# Side-chain choices in a minibinder for peptide deformylase

The starting design is a 90-residue minibinder modelled against peptide deformylase from Actinomycetota.

Target sequence: MARGDKKEEREKAERETRRKLAQAQIRQFPDPVLRSETRPILEFDEELKALALRMLELADDAVGAGLAAPQIGLLRKFVVISLRDDEPWLAMANPEILQASEETEVGGEGCLSLDILLRSGHSVPVERNVEITVRWQDVEGETHEEVFRDMDARIVQHELDHLNGILTVDRATPEERRSALRILRERIT

Starting design: MPRRGRTSFSAMNFDQLAKMFDRMIERAENPKSKPRLASMAVVQATYILANMRRVRKKDAADGESPEELEAKLRIIEAKERELAAVTAAR

Computed backbone of the complex, before any changes:
């Protein structure tokens, strides 16, 4: 047996271990922290950069495209988002949607805080605006304003919902919400 | 929201991590085209270095030669100096 085969097996196990460890640090439905009011970021200091790094580490290990501070038990208006593999993650403090298109599109979404649904392969159909304009502050307090479209808009809207205590299941049709909640209740009790 | 079809940094090998580090430094040094990316480029480069150290440690446990491990250490140390310089310039 080649050393490469044994190394590959161990690396797969280690990746799964890291994913599970990161996932264990992410608050899960029906934790009330996911519904709680968030407060704005007022100080743009080294502690904020350390928070961004910690959230990036957790999201990356959990194989997430984004993570909001309430998902790790912090009731602050702060999210980290990965839109492109070859670009830095975005960290958004105090994000605000300034404008949203009338045009919408329904697409499947998962959530790291609904892990039972993710592991069951259950995608929640969510209607999102196709185009949004968002204003936010970066970790140094500089204000940015940008238009996001399509999948980028979907990811941003998903993470910003967490800052308002909204989960994907809240935006599903009644039928799909019942389906998702049945799966969640089976595993929670 | 989960990521589709993309590899986490924890799953990258040493060479992939080194390449990504260079991209983050490039973003931090050239902020004019996408100024919104510069501050997080530094934060993320720090994370990538941590992963490069982790992978080198795993390679040592896997029996990689002393020569290869020393070469990787020199790369890490050079990138540490590069990151420090970029951070100081900001």
């Amino acid at each position: 047996m080649a050393r490469g085969d044994k190394k590959e097996e161990r690396e797969k196990a280690e990746r799964e271990t890291r994913r599970k460890l990161a996932q264990a640090q992410i608050r899960q439905f029906p934790d009330p922290v996911l519904r709680s009011e968030t407060r704005p970021i007022l100080e743009f200091d080294e502690e904020l950069k350390a928070l961004a790094l910690r959230m990036l580490e957790l999201a990356d290990d959990a194989v997430g495209a984004g993570l909001a501070a309430p998902q790790i038990g912090l009731l602050r208006k702060f999210v980290v988002i990965s839109l492109r593999d070859d670009e830095p993650w975005l960290a958004m403090a105090n994000p605000e949607i300034l404008q949203a298109s009338e045009e919408t599109e329904v697409g499947g979404e998962g959530c790291l805080s609904l892990d039972i649904l993710l592991r069951s392969g259950h995608s929640v159909p969510v209607e999102r605006n196709v185009e949004i304009t968002v204003r936010w502050q970066d970790v140094e307090g500089e204000t940015h304003e940008e238009v996001f479209r399509d999948m980028d808009a979907r990811i941003v809207q998903h993470e910003l919902d967490h800052l308002n205590g909204i989960l994907t299941v809240d935006r599903a049709t009644p039928e799909e919400r019942r389906s998702a909640l049945r799966i969640l209740r089976e595993r929670i009790t | 929201m989960p990521r589709r079809g993309r590899t986490s940094f924890s799953a990258m090998n040493f060479d992939q991590l080194a390449k990504m580090f260079d991209r983050m430094i490039e973003r931090a040094e050239n902020p004019k085209s996408k100024p919104r990316l510069a501050s997080m480029a530094v934060v993320q480069a720090t994370y990538i270095l941590a992963n490069m150290r982790r992978v080198r440690k795993k390679d040592a446990a896997d029996g990689e030669s002393p020569e290869e491990l020393e070469a990787k250490l020199r790369i890490i140390e050079a990138k540490e100096r590069e990151l420090a310089a970029v951070t100081a310039a900001r």

Every structure and binding effect here is a model's presumably sensible estimate, not a measurement. Residues belong to the binder unless introduced as the target's.

The N-terminal loop stretches along the enzyme, placing M1 against target I155 and H158, while R3 and R6 form salt bridges with target D60 and D85, respectively. Helix 1 meets the loop around target P88, and helix 2 crosses target A52, L53 and L56.

Each design mutates the incumbent, the best design so far, and is compared with it.

## Design 1: V43->I

Problem: What does V43->I, in helix 2, do to binding?

Solution: It is predicted to strengthen binding and becomes the incumbent. Valine rests against target L53; isoleucine keeps that contact and also reaches target K49. Its extra carbon probably buries more nonpolar surface.

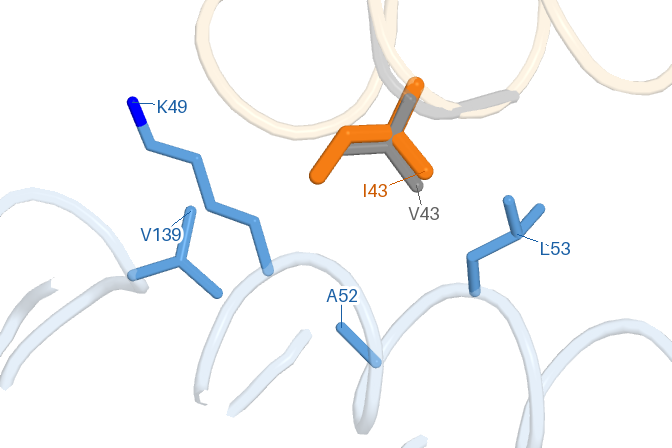
V43->I near target K49 and L53, with the old side chain gray, the new one orange and target residues blue. Only one of the repeated predictions is pictured each time, with dashes for its possible hydrogen bonds; the text goes by what most predictions agree on, which may be fewer bonds.

## Design 2: I43->D

Problem: How does an acid at the same position, I43->D, fare?

Solution: The design is predicted to bind more weakly, so I43 stays. Aspartate only grazes target K49 and L53. Despite the nearby lysine, a short, charged group seems a poor substitute for hydrophobic packing.

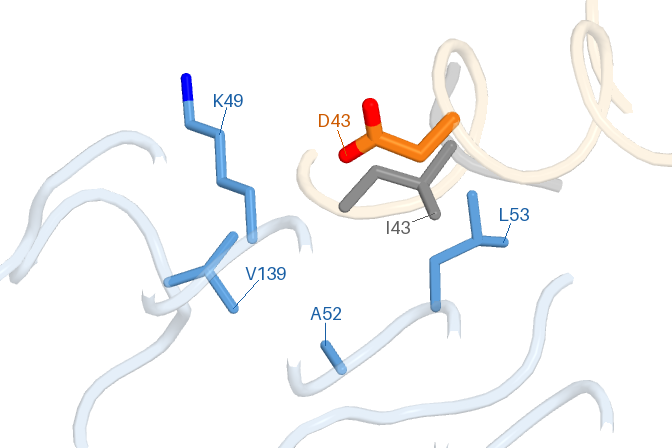
I43->D beside target K49, A52 and L53.

## Design 3: Q44->E

Problem: What follows from Q44->E, one step along helix 2?

Solution: Predicted binding is about the same, and the incumbent stands. Both side chains lie against target L56 and hydrogen-bond to the backbone of target W89, plausibly because each offers an acceptor oxygen at the same reach.

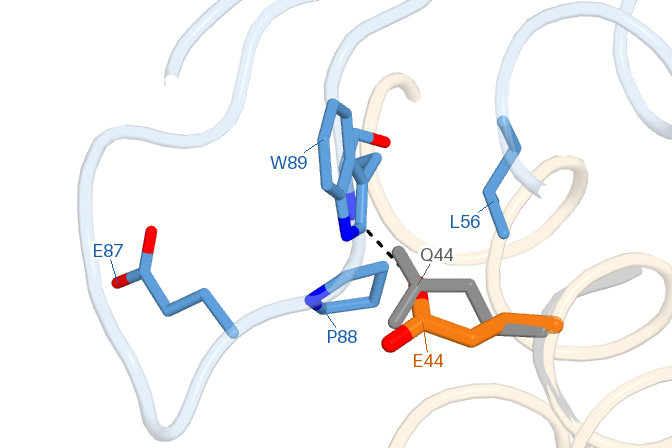
Q44->E with target L56 and W89.

## Design 4: M1->H

Problem: How does M1->H, at the N-terminus, affect binding?

Solution: By the model, binding is less likely, so M1 remains. Histidine keeps contact with target A65, E109, H158 and E159, but loses the packing against target R154 and I155 and the backbone hydrogen bond to target G66. A flexible chain may fit this site better than a polar ring.

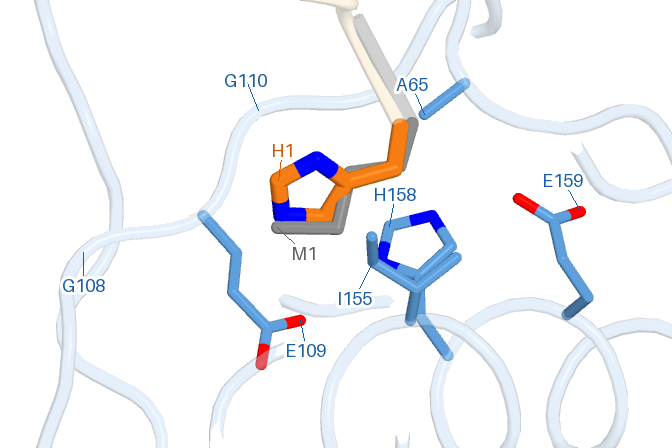
M1->H among target A65, E109, I155 and H158.

## Design 5: Q44->K

Problem: What happens when Q44->K adds a positive charge to helix 2?

Solution: The design is predicted to bind far more weakly and is dropped. Lysine finds no lasting partner, giving up both target L56 and the hydrogen bond to target W89. Its charged amine cannot accept a hydrogen bond, which may explain the contrast with glutamate.

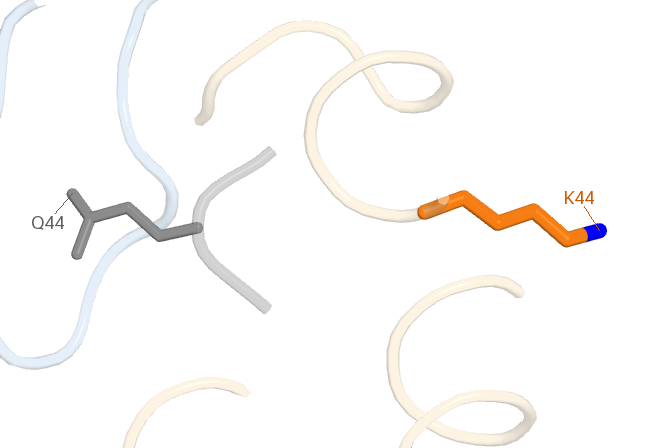
Q44->K, with the old binder laid onto the new pose.

## Design 6: R3->E and R27->E

Problem: What comes of reversing two charges, with R3->E in the N-terminal loop and R27->E in helix 1?

Solution: The model makes binding much less likely, and neither mutation is kept. Position 3 loses its salt bridge to target D60 and its hold on target V63, G64 and A65. Position 27 lets go of target E87 and P88, and M1 loses its backbone bonds to target A65 and G66. Repulsion from the former acidic partners is plausible, but the two effects cannot be separated.

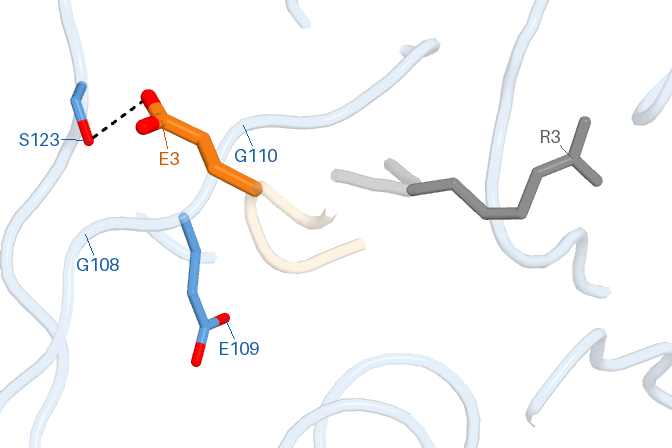
R3->E near target G108, E109 and G110, with the old binder overlaid on the new pose.

## Design 7: R3->F and M40->I

Problem: How does R3->F in the loop fare alongside M40->I in helix 2?

Solution: Predicted binding hardly changes, so the incumbent stays. F3 trades arginine's contacts for packing against target E109, while I40 keeps target W89 and A91 but loses target A52. M1's backbone bonds to target G110 instead of target A65 and G66, and R4 gains hydrogen bonds to target S82. This rearrangement may offset the losses.

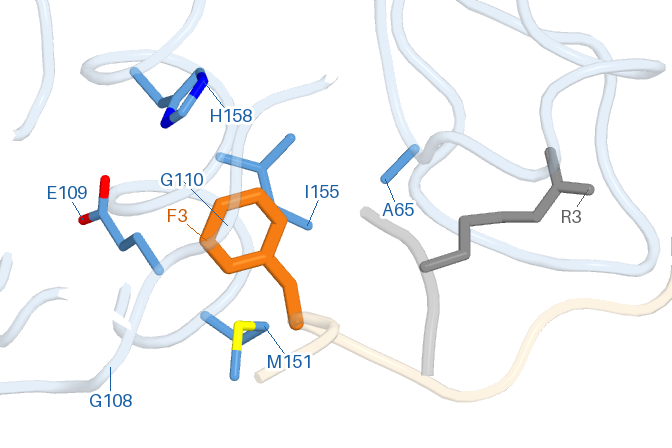
R3->F near target A65 and E109, with the old binder superimposed on the new pose.

## Design 8: K34->N

Problem: What is the effect of K34->N, in the loop before helix 2?

Solution: The design is about as likely to bind, by the model, and K34 is retained. Neither residue holds a stable contact with the target in this comparison, which fits the neutral result.

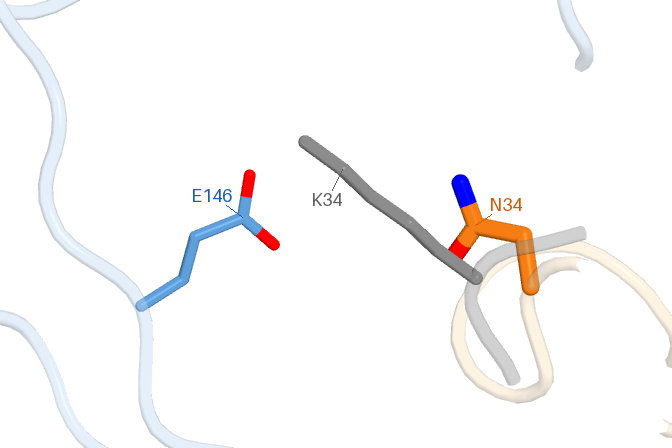
K34->N near target E146.

## Design 9: I43->M

Problem: How does an unbranched side chain, I43->M, compare in helix 2?

Solution: It is predicted to weaken binding, so isoleucine stays. Both residues touch target K49 and L53, leaving the result unexplained by their own contacts. Elsewhere, Y47 stops packing against target D60 and R6 loses some contacts. The stiffer isoleucine may seat the helix better.

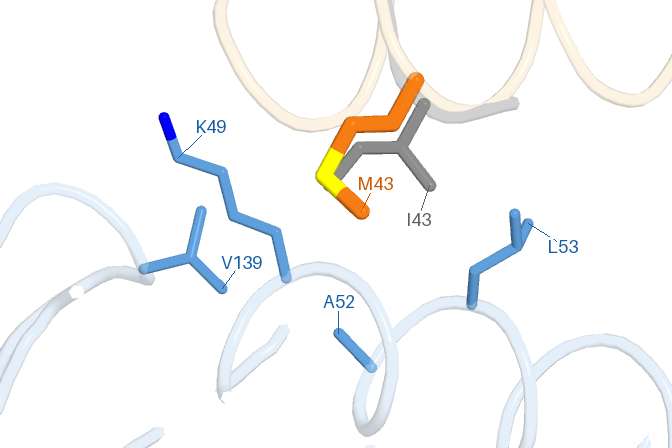
I43->M beside target K49 and L53.

## Design 10: R6->N and F9->N

Problem: What do R6->N and F9->N do in the N-terminal loop?

Solution: Much weaker binding is predicted, and the pair is discarded. R6's salt bridge to target D85 and hydrogen bonds to target S82 and L83 disappear. N9 only brushes target D60, where F9 both packs and makes a backbone hydrogen bond. The loop probably loses anchorage, though either mutation could be responsible.

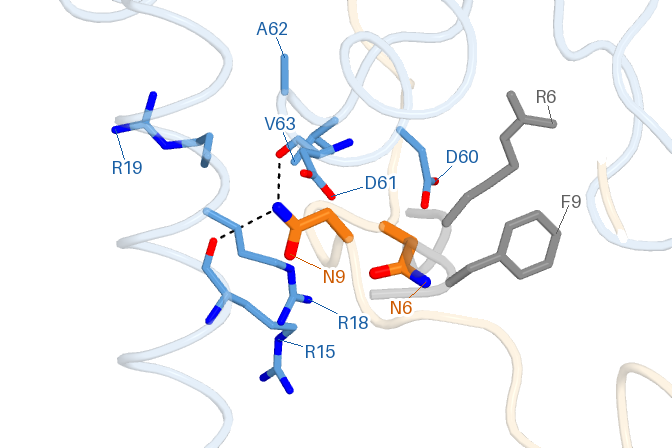
R6->N and F9->N near target D60, D61 and V63.

## Design 11: F9->K and Q44->Y

Problem: How does binding respond to F9->K in the loop with Q44->Y in helix 2?

Solution: This design is less likely to bind, by the model, and is set aside. Position 9 moves from target D60 to target D85. Y44 lies against target L56, P88 and W89 but lacks glutamine's hydrogen bond, and R6 releases target S82. The added packing apparently fails to repay the lost polar contacts.

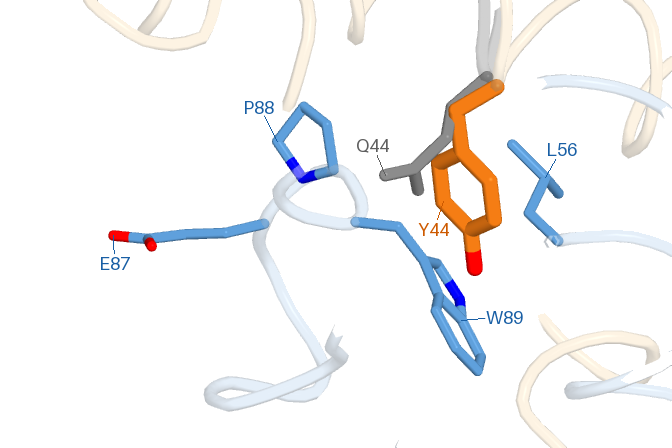
Q44->Y with target L56, P88 and W89.

## Design 12: R27->I and R36->E

Problem: What results from R27->I in helix 1 with R36->E in helix 2?

Solution: The design is predicted to bind more tightly and becomes the incumbent. I27 still touches target P88 but gives up the salt bridge to target E87. E36 keeps packing against target L90, W136 and H144 and gains a hydrogen bond to that histidine. However, it loses the salt bridge to target E146 and sits near like charges on target D138 and E146. The contacts do not clearly explain the gain, and neither mutation can claim it alone.

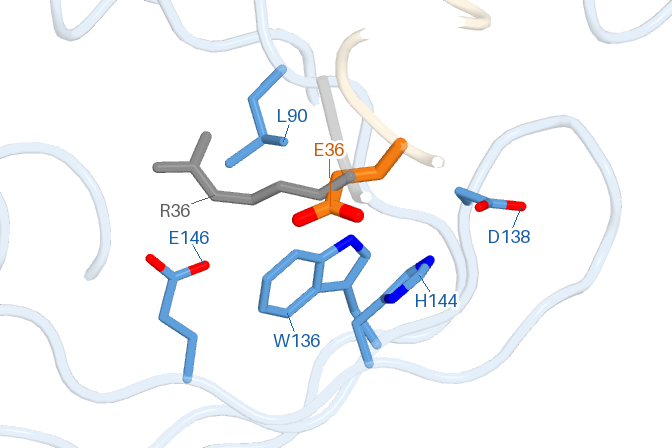
R36->E among target W136, D138, H144 and E146.

## Design 13: M40->V and D62->Q

Problem: How do M40->V and D62->Q, both in helix 2, fare?

Solution: Together they are predicted to weaken binding, so neither is adopted. The shorter valine touches target P88 and W89 but misses target A52 and A91. Neutral Q62 loses the salt bridge to target R10. Either loss could matter.

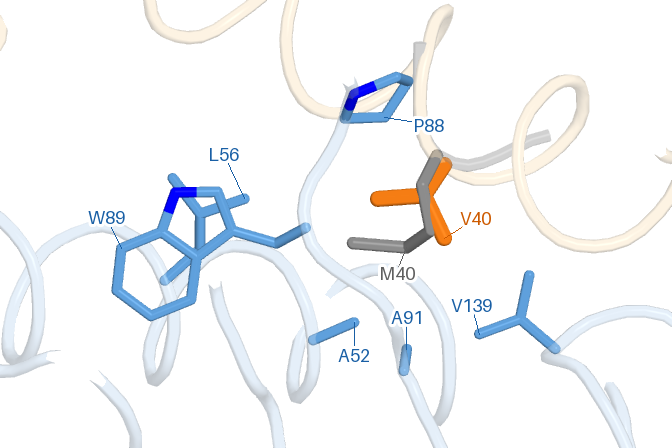
M40->V near target A52, P88, W89 and A91.

## Design 14: F9->I

Problem: What happens when F9->I replaces the loop's aromatic ring?

Solution: Tighter binding is predicted, making this the incumbent. I9 keeps the backbone hydrogen bond to target D60 without packing against it. S10 gains a hydrogen bond to target D60, L37 reaches target L90, and M40 meets target P88. The benefit may be indirect, with the smaller side chain letting other residues settle.

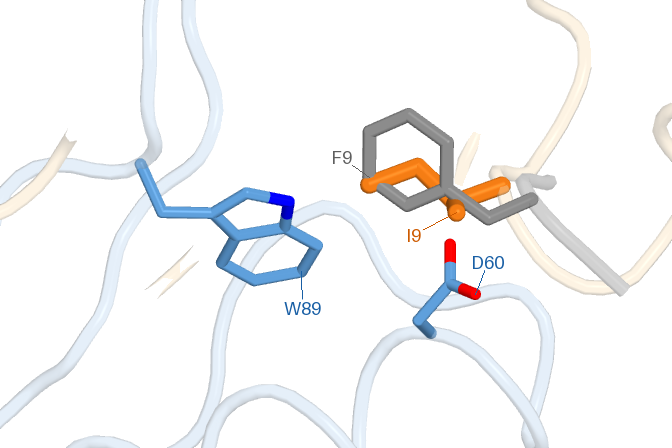
F9->I with target D60 and W89.

## Design 15: S39->Y and Y47->G

Problem: What follows from S39->Y and Y47->G in helix 2?

Solution: Binding is far less likely, by the model, and the incumbent holds. Y39 gains packing against target D138 and E140 and a hydrogen bond to target E142. G47, however, forfeits tyrosine's packing against target L56, E57 and D60 and its hydrogen bonds to target D60 and D61. Those losses, and glycine's tendency to loosen helices, probably outweigh the gains, although neither mutation is tested alone.

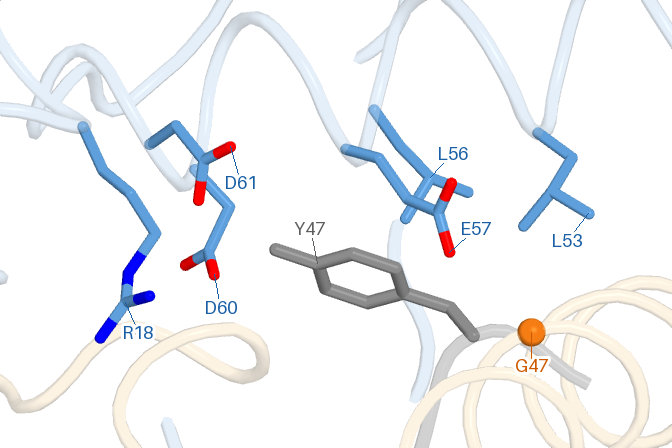
Y47->G facing target L56, E57, D60 and D61.

## The final design

Design 14 is the overall best. It carries V43->I, R27->I, R36->E and F9->I, and is predicted to bind far more tightly than the start, with a confidently modelled interface.

Final sequence: MPRRGRTSISAMNFDQLAKMFDRMIEIAENPKSKPELASMAVIQATYILANMRRVRKKDAADGESPEELEAKLRIIEAKERELAAVTAAR

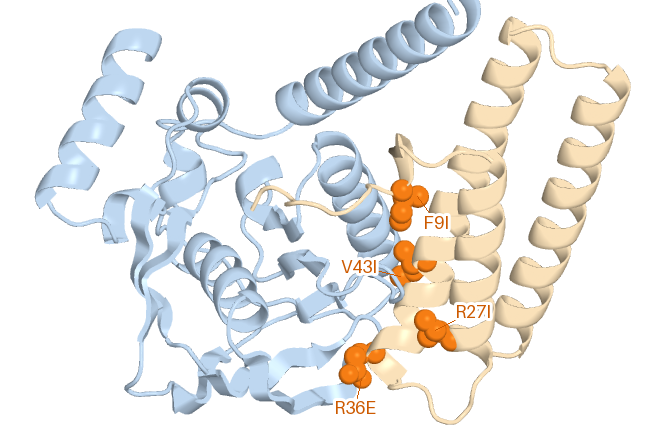
The final complex, with the target pale blue, the binder pale orange and side chains that differ from the start as orange spheres.

## What this target wants

Along helix 2, the predictions favor a branched hydrophobic isoleucine at 43 and a hydrogen-bond acceptor, glutamine or glutamate, at 44. Paired mutations suggest keeping tyrosine at 47 for packing and hydrogen bonds, a sizeable nonpolar residue at 40 and an acid at 62. I27 and E36 are favored as a pair.

In the N-terminal loop, the model prefers methionine at 1 and isoleucine at 9. Arginines at 3 and 6 complement the target's aspartates, although phenylalanine at 3 is tolerated alongside I40.

The predictions argue against histidine at 1, aspartate or methionine at 43, and lysine at 44. They also disfavor acids at both 3 and 27, asparagines at both 6 and 9, and trading the tyrosine at 47 for one at 39.